Substitutions in a minibinder against an MXAN-0049 immunity protein

Target, the Immunity MXAN-0049 protein domain-containing protein from Methylocystaceae (possibly a single domain): MGIDYQGRVRCFQLANGESLQNDGNGLVAMPAWPDGYGQLPRHPWRFPDYLETPRLLFDKKRGRPARDLEAQDGFWYVSRAMKELLERVEPDACEFRKCDTVWVSGEPGPEYWLCSVTRLLYGWDVIDFEASRGLTQQATPNGLPRYDSVFVTDVRFTAELANFPHLFRVIGLGGHVFCDQFMKDACRAADLKGIVFGKMAD

Starting binder, 75 residues: SGLYLMFASFRAPLSDELIIEVEEVSDDSATIRVYRKKGDKEEVILEKTVKEGERKEIEARVEKTGILFRDALEL

Modelled complex:
């Protein structure tokens, strides 16, 4: 299936996905979840060494203008403003890859970067399982837990959140990205568009 | 808790016949839409705006992300 359904909503698509890696896997290195292999991956959610620069093709007839944050297969596309905010608020929390961007007319497109949140916490260290409504836990063959939630916003973290990063993923809890109030307030103060915040349960 | 799930407004297939859309509307609200595909046409069958703090925050299953969507569809 080569159809990019996100294109109906936004005016660009990845044009060279099949050329980015030798095995044709496109943008993603498989997010590393230890579900049967017995080891944590060394660098989950980091970008592979692409063979060429990711290329975005923009077409006004395709859809709406691109926003400061756009989703792509567990990664983001971010505008320059969003990229600079992320680097300021939480340095070293993200990996970026600049895209080549072009309109169908041939003119240079708006600047965008692929972005992956690579700051990681480990679910068995930070999840308050007893307080998390609807959360189930499954052991993997390596003994590390995988967590499944009905509503991820019902997950409760430990009371020791004072030292949590402003932006992170939680190993064991899918590919979700979490942030704190400081990050949310910074995004809104900068008037960044396209971001949804789902408040975590108390 | 002071923490938030942070994600992009998005549009993604739920099935061969259904598309979900989650769109930021304001600083503290998002609109969820579900479309039914009929040939080349899309018909809105659900539209709901959810405010910050409501428990019906939307998670959509997006290909290969592991996100599960449970509560936004009142269908």
């Amino acid at each position: 299936m080569g159809i990019d359904y996100q294109g109906r909503v936004r005016c660009f698509q990845l044009a060279n996905g099949e050329s980015l890696q030798n095995d044709g896997n496109g943008l993603v290195a498989m997010p590393a979840w230890p579900d049967g292999y017995g080891q944590l991956p060394r660098h989950p959610w980091r970008f592979p060494d692409y063979l060429e620069t990711p290329r975005l093709l923009f077409d006004k007839k395709r859809g709406r203008p691109a926003r400061d944050l756009e989703a792509q297969d567990g990664f983001w596309y971010v505008s320059r403003a969003m990229k600079e905010l992320l680097e300021r608020v939480e340095p070293d929390a993200c990996e970026f890859r600049k895209c080549d961007t072009v309109w169908v007319s041939g003119e240079p497109g708006p600047e965008y970067w692929l972005c992956s949140v690579t700051r990681l916490l480990y679910g068995w260290d930070v999840i308050d399982f007893e307080a998390s409504r609807g959360l189930t836990q499954q052991a993997t063959p390596n003994g590390l837990p995988r967590y499944d939630s009905v509503f991820v916003t019902d997950v409760r973290f430990t009371a020791e959140l004072a030292n949590f990063p402003h932006l992170f993923r939680v190993i064991g809890l899918g590919g979700h990205v979490f942030c704190d109030q400081f990050m949310k307030d910074a995004c809104r103060a900068a008037d960044l568009k396209g971001i949804v915040f789902g408040k975590m349960a108390d | 808790s002071g923490l938030y799930l942070m994600f992009a407004s998005f549009r993604a297939p739920l099935s061969d016949e259904l598309i979900i859309e989650v769109e930021e509307v304001s600083d503290d609200s998002a609109t969820i839409r579900v479309y039914r595909k009929k040939g080349d046409k899309e018909e809105v069958i659900l539209e709901k705006t959810v405010k910050e703090g409501e428990r019906k925050e939307i998670e959509a299953r997006v290909e290969k992300t592991g996100i599960l969507f449970r509560d936004a569809l009142e269908l």

The binder's first strand lies between two target segments, making backbone hydrogen bonds with V177 and C179 on one side and V196 and G198 on the other. Nearby, the target offers hydrophobic side chains such as W76, F151 and F197, and positively charged ones such as K184 and R188. All structures and binding outcomes here are computed, and none has been measured. Each variant changes the running best binder, initially the starting design.

How should the F10Q plus P13K variant be ranked against the running best? Binder F10 has no consistent contact, while P13 rests on target Y5. It is predicted to rank lower. The binder shifts, with Q10 grazing target R67 and A71 and K13 finding no steady partner. Either substitution could be responsible.

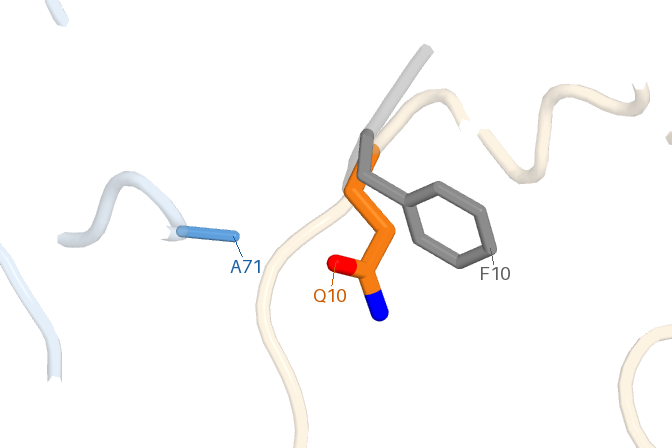
F10Q near target A71, with the old side chain gray, the new one orange and target residues blue. Here and below, any dashes link polar atoms that lie close in one sampled model; the text goes by what most predictions agree on, which may be fewer bonds.

Binder E24 forms a salt bridge with target R188 and contacts G194 and I195. If I need a binder at least as good as the running best, does E24Q clear that bar? Yes, it is predicted to match it, though it is not carried forward. Q24 loses the bridge but hydrogen-bonds to the target backbone at G194 and I195, suggesting the charge is dispensable.

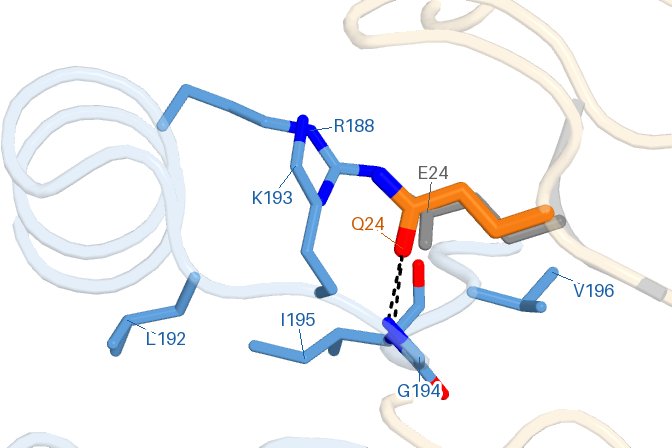
E24Q with target R188, G194 and I195.

Binder F7 pairs with and lies against target V196, while A8 touches target L69, E70 and A71. Is F7I plus A8L worth making? Probably not; predicted binding falls sharply. No reliable bound arrangement emerges. Leucine may crowd the space alanine fits, but its effect cannot be separated from losing the aromatic ring.

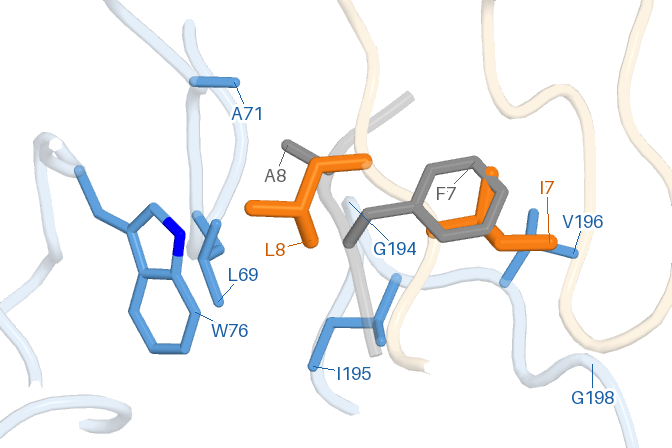
F7I and A8L with target L69, A71 and V196.

Should P13I, which replaces the proline against target Y5, go into the affinity-maturation round? No; it seems to undermine modelled binding. I13 touches target D4 instead and the binder moves, perhaps to accommodate the bulkier, branched side chain.

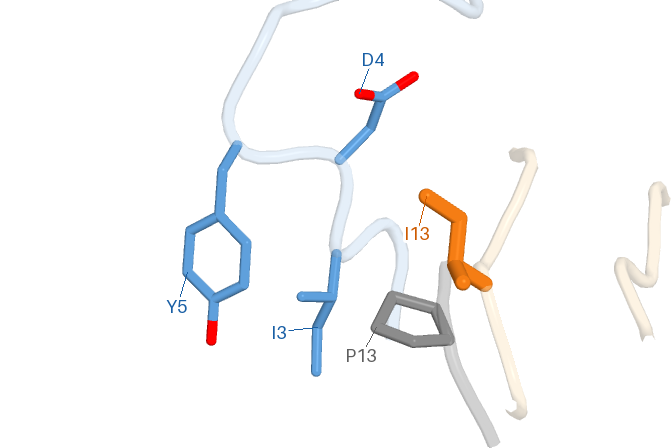
P13I with target I3, D4 and Y5.

Binder R11 lies against target V9. Where should R11L rank relative to the running best? Below it, by prediction. L11 meets target Y5, binder I19 gains target I3 and Y5, and binder L5 stops packing against target G198. Arginine's reach may suit this spot better than a shorter hydrophobic group.

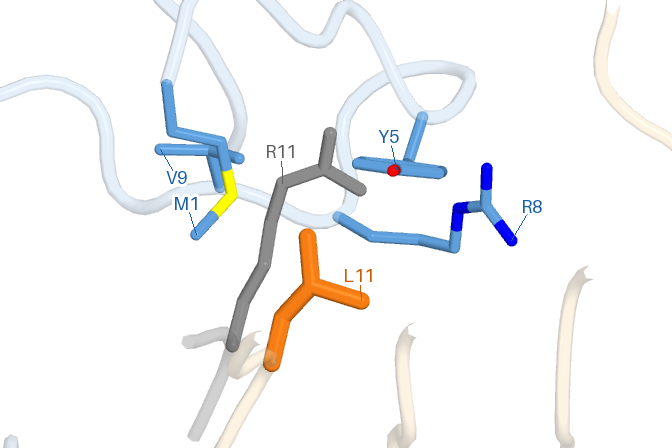
R11L with target Y5, R8 and V9.

Binder R11 touches target V9, and binder R70 leans on target F151. Is R11K plus R70D at least as good as the running best? No, it is predicted to fall short. In a shifted pose, K11 only brushes target Y5 and Q6, while D70 hydrogen-bonds to target H176. The lost packing of either arginine could matter.

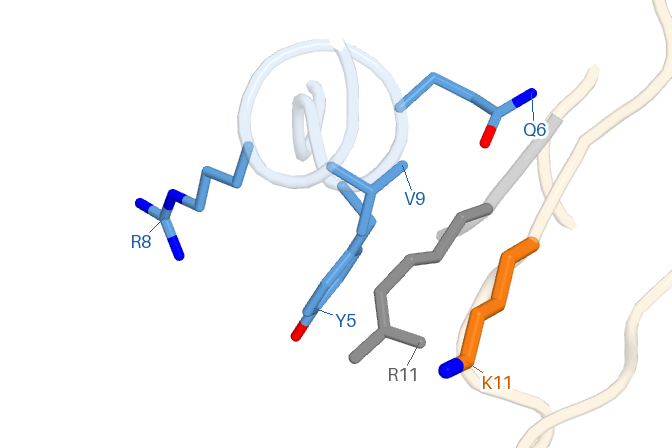
R11K with target Y5, Q6 and V9.

What about F7L alone, replacing the ring against target V196: is it worth it? Probably not; binding is predicted to fall. L7 keeps the backbone bond and packing, and binder V22 also reaches target V196 as the pose shifts. These contacts do not explain the loss, though the ring's shape may fit better.

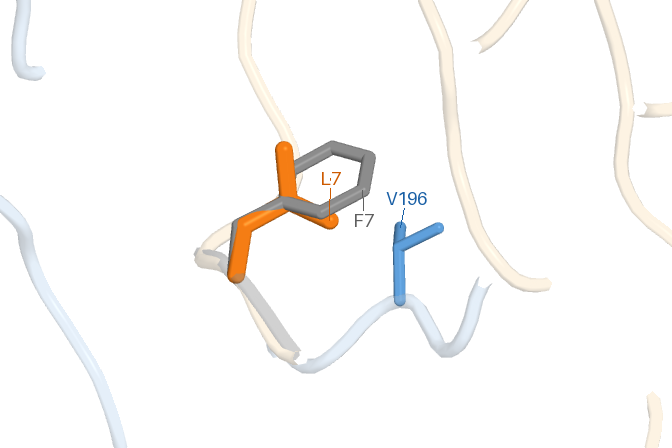
F7L with target V196.

Binder E52 forms a salt bridge with target K184, and binder E59 touches target V152 and bonds to its backbone. Should E52R plus E59N enter affinity maturation? No; it is expected to weaken binding. R52 lies on target K199, N59 skims target F151, and the shifted binder loses contacts at L5 and E24. Placing a positive charge near target lysines may contribute.

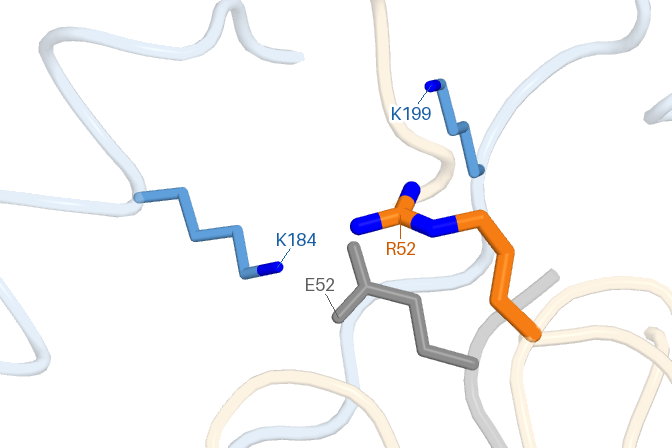
E52R with target K184 and K199.

Binder Y4 pairs with target C179, hydrogen-bonds to Q181 and covers a patch including K184 and F197, while binder R70 touches target F151. How should Y4V plus R70M rank? Level with the running best in predicted binding, and it is not kept. V4 retains the backbone pairing and touches target C179 and F197, while M70 barely reaches F151. Valine favors strands, which may offset its smaller footprint.

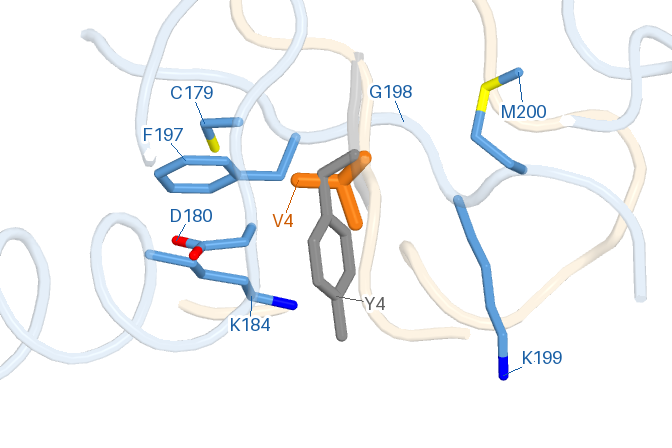
Y4V with target C179, K184 and F197.

Binder S1 hydrogen-bonds to target M200 and D202, while binder R55 has no steady contact. Does S1K plus R55E meet the standard of the running best? Yes, it is predicted to match it, without replacing it. The pose shifts, bringing K1 onto target L161 and E55 onto target G198 and K199, possibly compensating for the lost bonds.

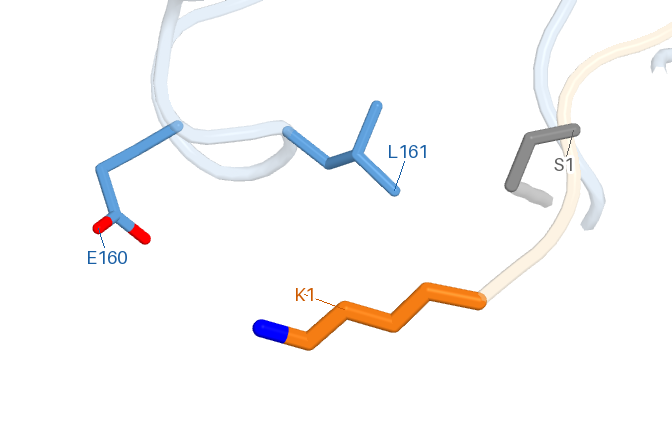
S1K with target E160 and L161, the old binder overlaid on the new pose.

Binder M6 pairs with target V177 and nestles among W76, C179, I195 and F197, while binder S1 bonds to the target's tail. Is S1E plus M6E worth trying? Probably not; a large drop in binding is predicted. The binder cannot be placed with confidence. A charge in that hydrophobic pocket is the likely cause, although M6E is not tested alone.

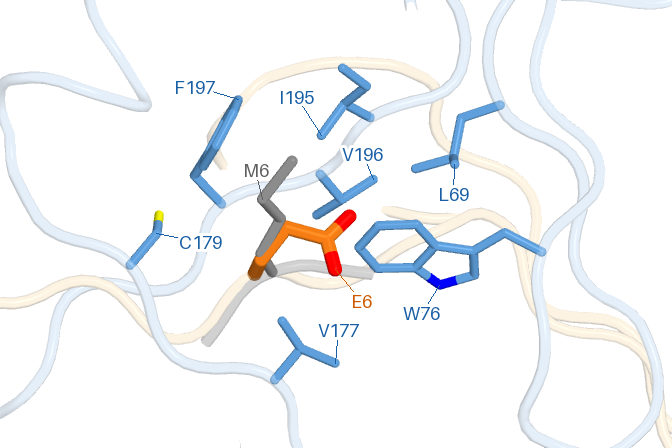
M6E with target W76, C179, I195 and F197.

Binder L5 touches target V152, T153, H176 and G198, and binder S9 hydrogen-bonds to target R67 and G194. Does L5E plus S9D belong in the maturation round? No; it appears to reduce computed binding. E5 hydrogen-bonds to target H176 and D9 forms a salt bridge with target R67, but the pose shifts. Stripping water from the new charges may cost more than these bonds repay.

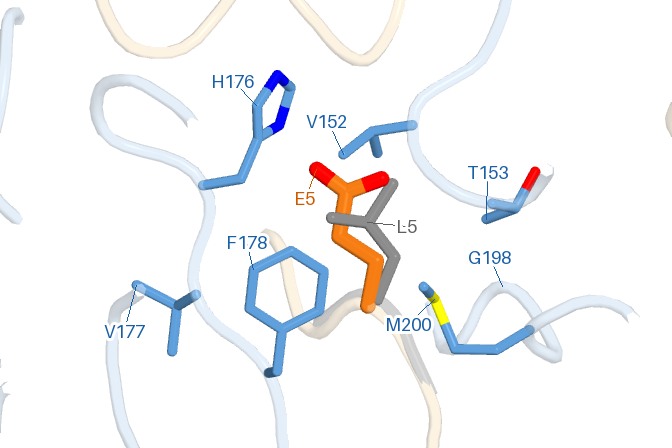
L5E with target V152, H176 and F178.

Binder I67, in the seventh strand, has no lasting target contact. How should I67E rank against the running best? Above it in predicted binding, so it becomes the running best. E67 makes no steady contact either, but binder A72 now meets target F151. The benefit is presumably indirect.

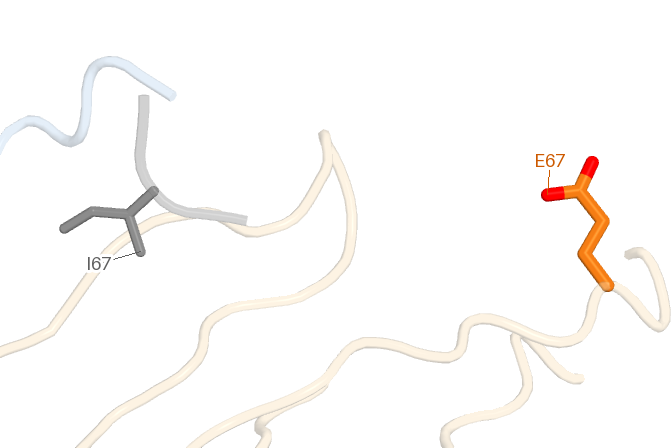
I67E, the old binder overlaid on the new pose, with no target residue close enough to draw.

Binder T49, in the fifth strand, has no regular target partner. Does T49F clear the bar set by the running best? No, it is predicted to fall far short. F49 gains no contact, while binder L5 and A72 lose packing on target G198 and F151, and binder D27 loses its salt bridge to target R188. The ring may act through the binder's own fold.

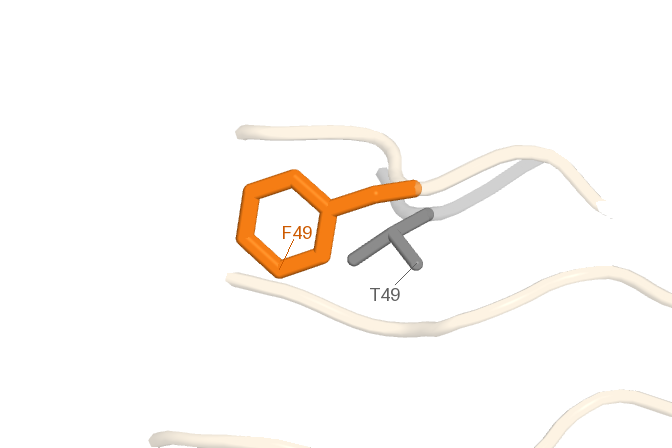
T49F, with no target residue close enough to draw.

In the running best, neither binder P13 nor V62 holds a target contact. Is P13A plus V62D worth it? Probably, yes. A gain in binding is predicted, and both are carried forward. A13 makes a backbone hydrogen bond with target G2, while D62 has no steady partner. Binder D27, E57 and R70 gain target K193, F151 and V150 respectively, though some contacts go, including the E52 salt bridge. Alanine supplies the backbone NH that proline lacks without the bulk of lysine or isoleucine, which may help, but V62D could also contribute.

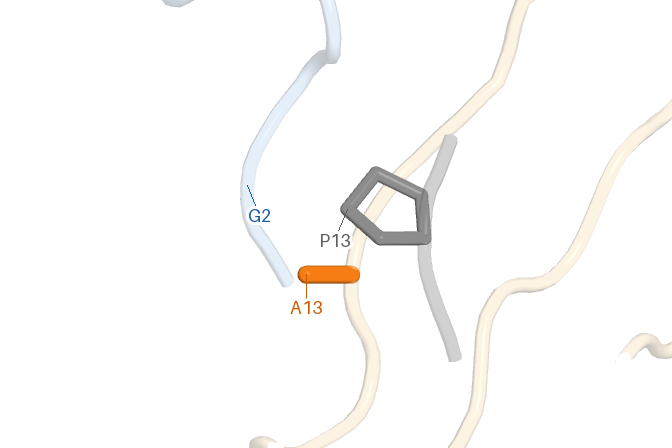
P13A with target G2.

Binder M6 still occupies the pocket by target W76 and F197, and binder T49 lacks a steady contact. Should M6I plus T49F go into the affinity-maturation round? Yes; it seems to boost modelled binding and becomes the running best. I6 keeps methionine's contacts and adds packing against target V177 and F178, while F49 stays off the interface. Binder E23 gains a salt bridge with target R64 and binder V25 meets target G194 and V196, while binder E24 and E57 lose contacts. Since T49F alone fares badly, a snugger fit of isoleucine is plausible, but the background has changed and M6I is not tested alone.

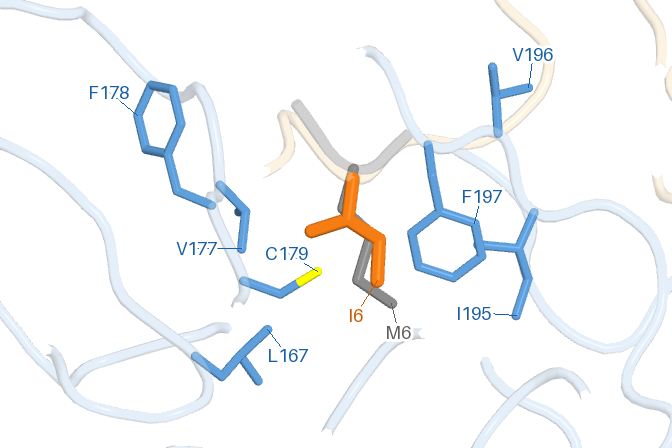
M6I with target V177, F178, I195 and F197.

The best design overall carries M6I, P13A, T49F, V62D and I67E. It is predicted to bind far better than the start, with a confidently modelled interface.

Final binder: SGLYLIFASFRAALSDELIIEVEEVSDDSATIRVYRKKGDKEEVILEKFVKEGERKEIEARDEKTGELFRDALEL

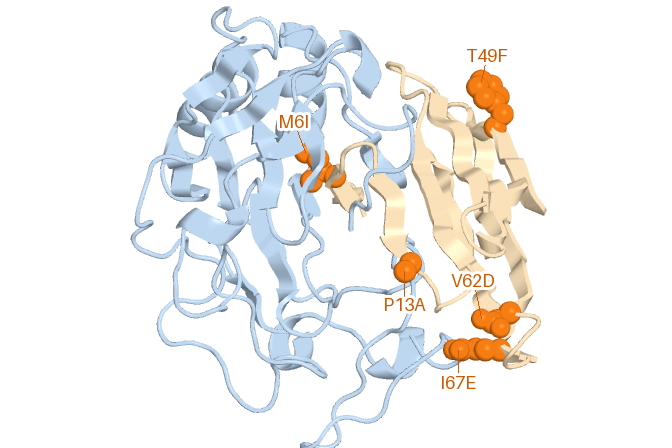
The final complex, with the target pale blue, the binder pale orange and side chains that differ from the start as orange spheres.

The predictions favor a binder whose residues 2 to 7 pair with the target backbone and present mostly hydrophobic side chains. Binder L3 lies among target F157, F164 and F168, binder L5 by target H176 and F178, and isoleucine or methionine at position 6 in the pocket by target W76. Position 7 prefers phenylalanine to leucine, while position 4 appears to accept tyrosine or valine. Beyond this strand, the favored design has alanine at 8 and 13 and arginine at 11. Its F10, I20, V22, I32 and L73 gather around target F151, and its acidic E23, D27 and E52 meet target R64, K193 and K184.

The predictions discourage acidic residues at binder positions 5 and 6, bulk at 8 and 13, and charge reversal at 52, although most of these warnings come from paired substitutions. Positions away from the interface also matter, so they are best judged in the design that will carry them.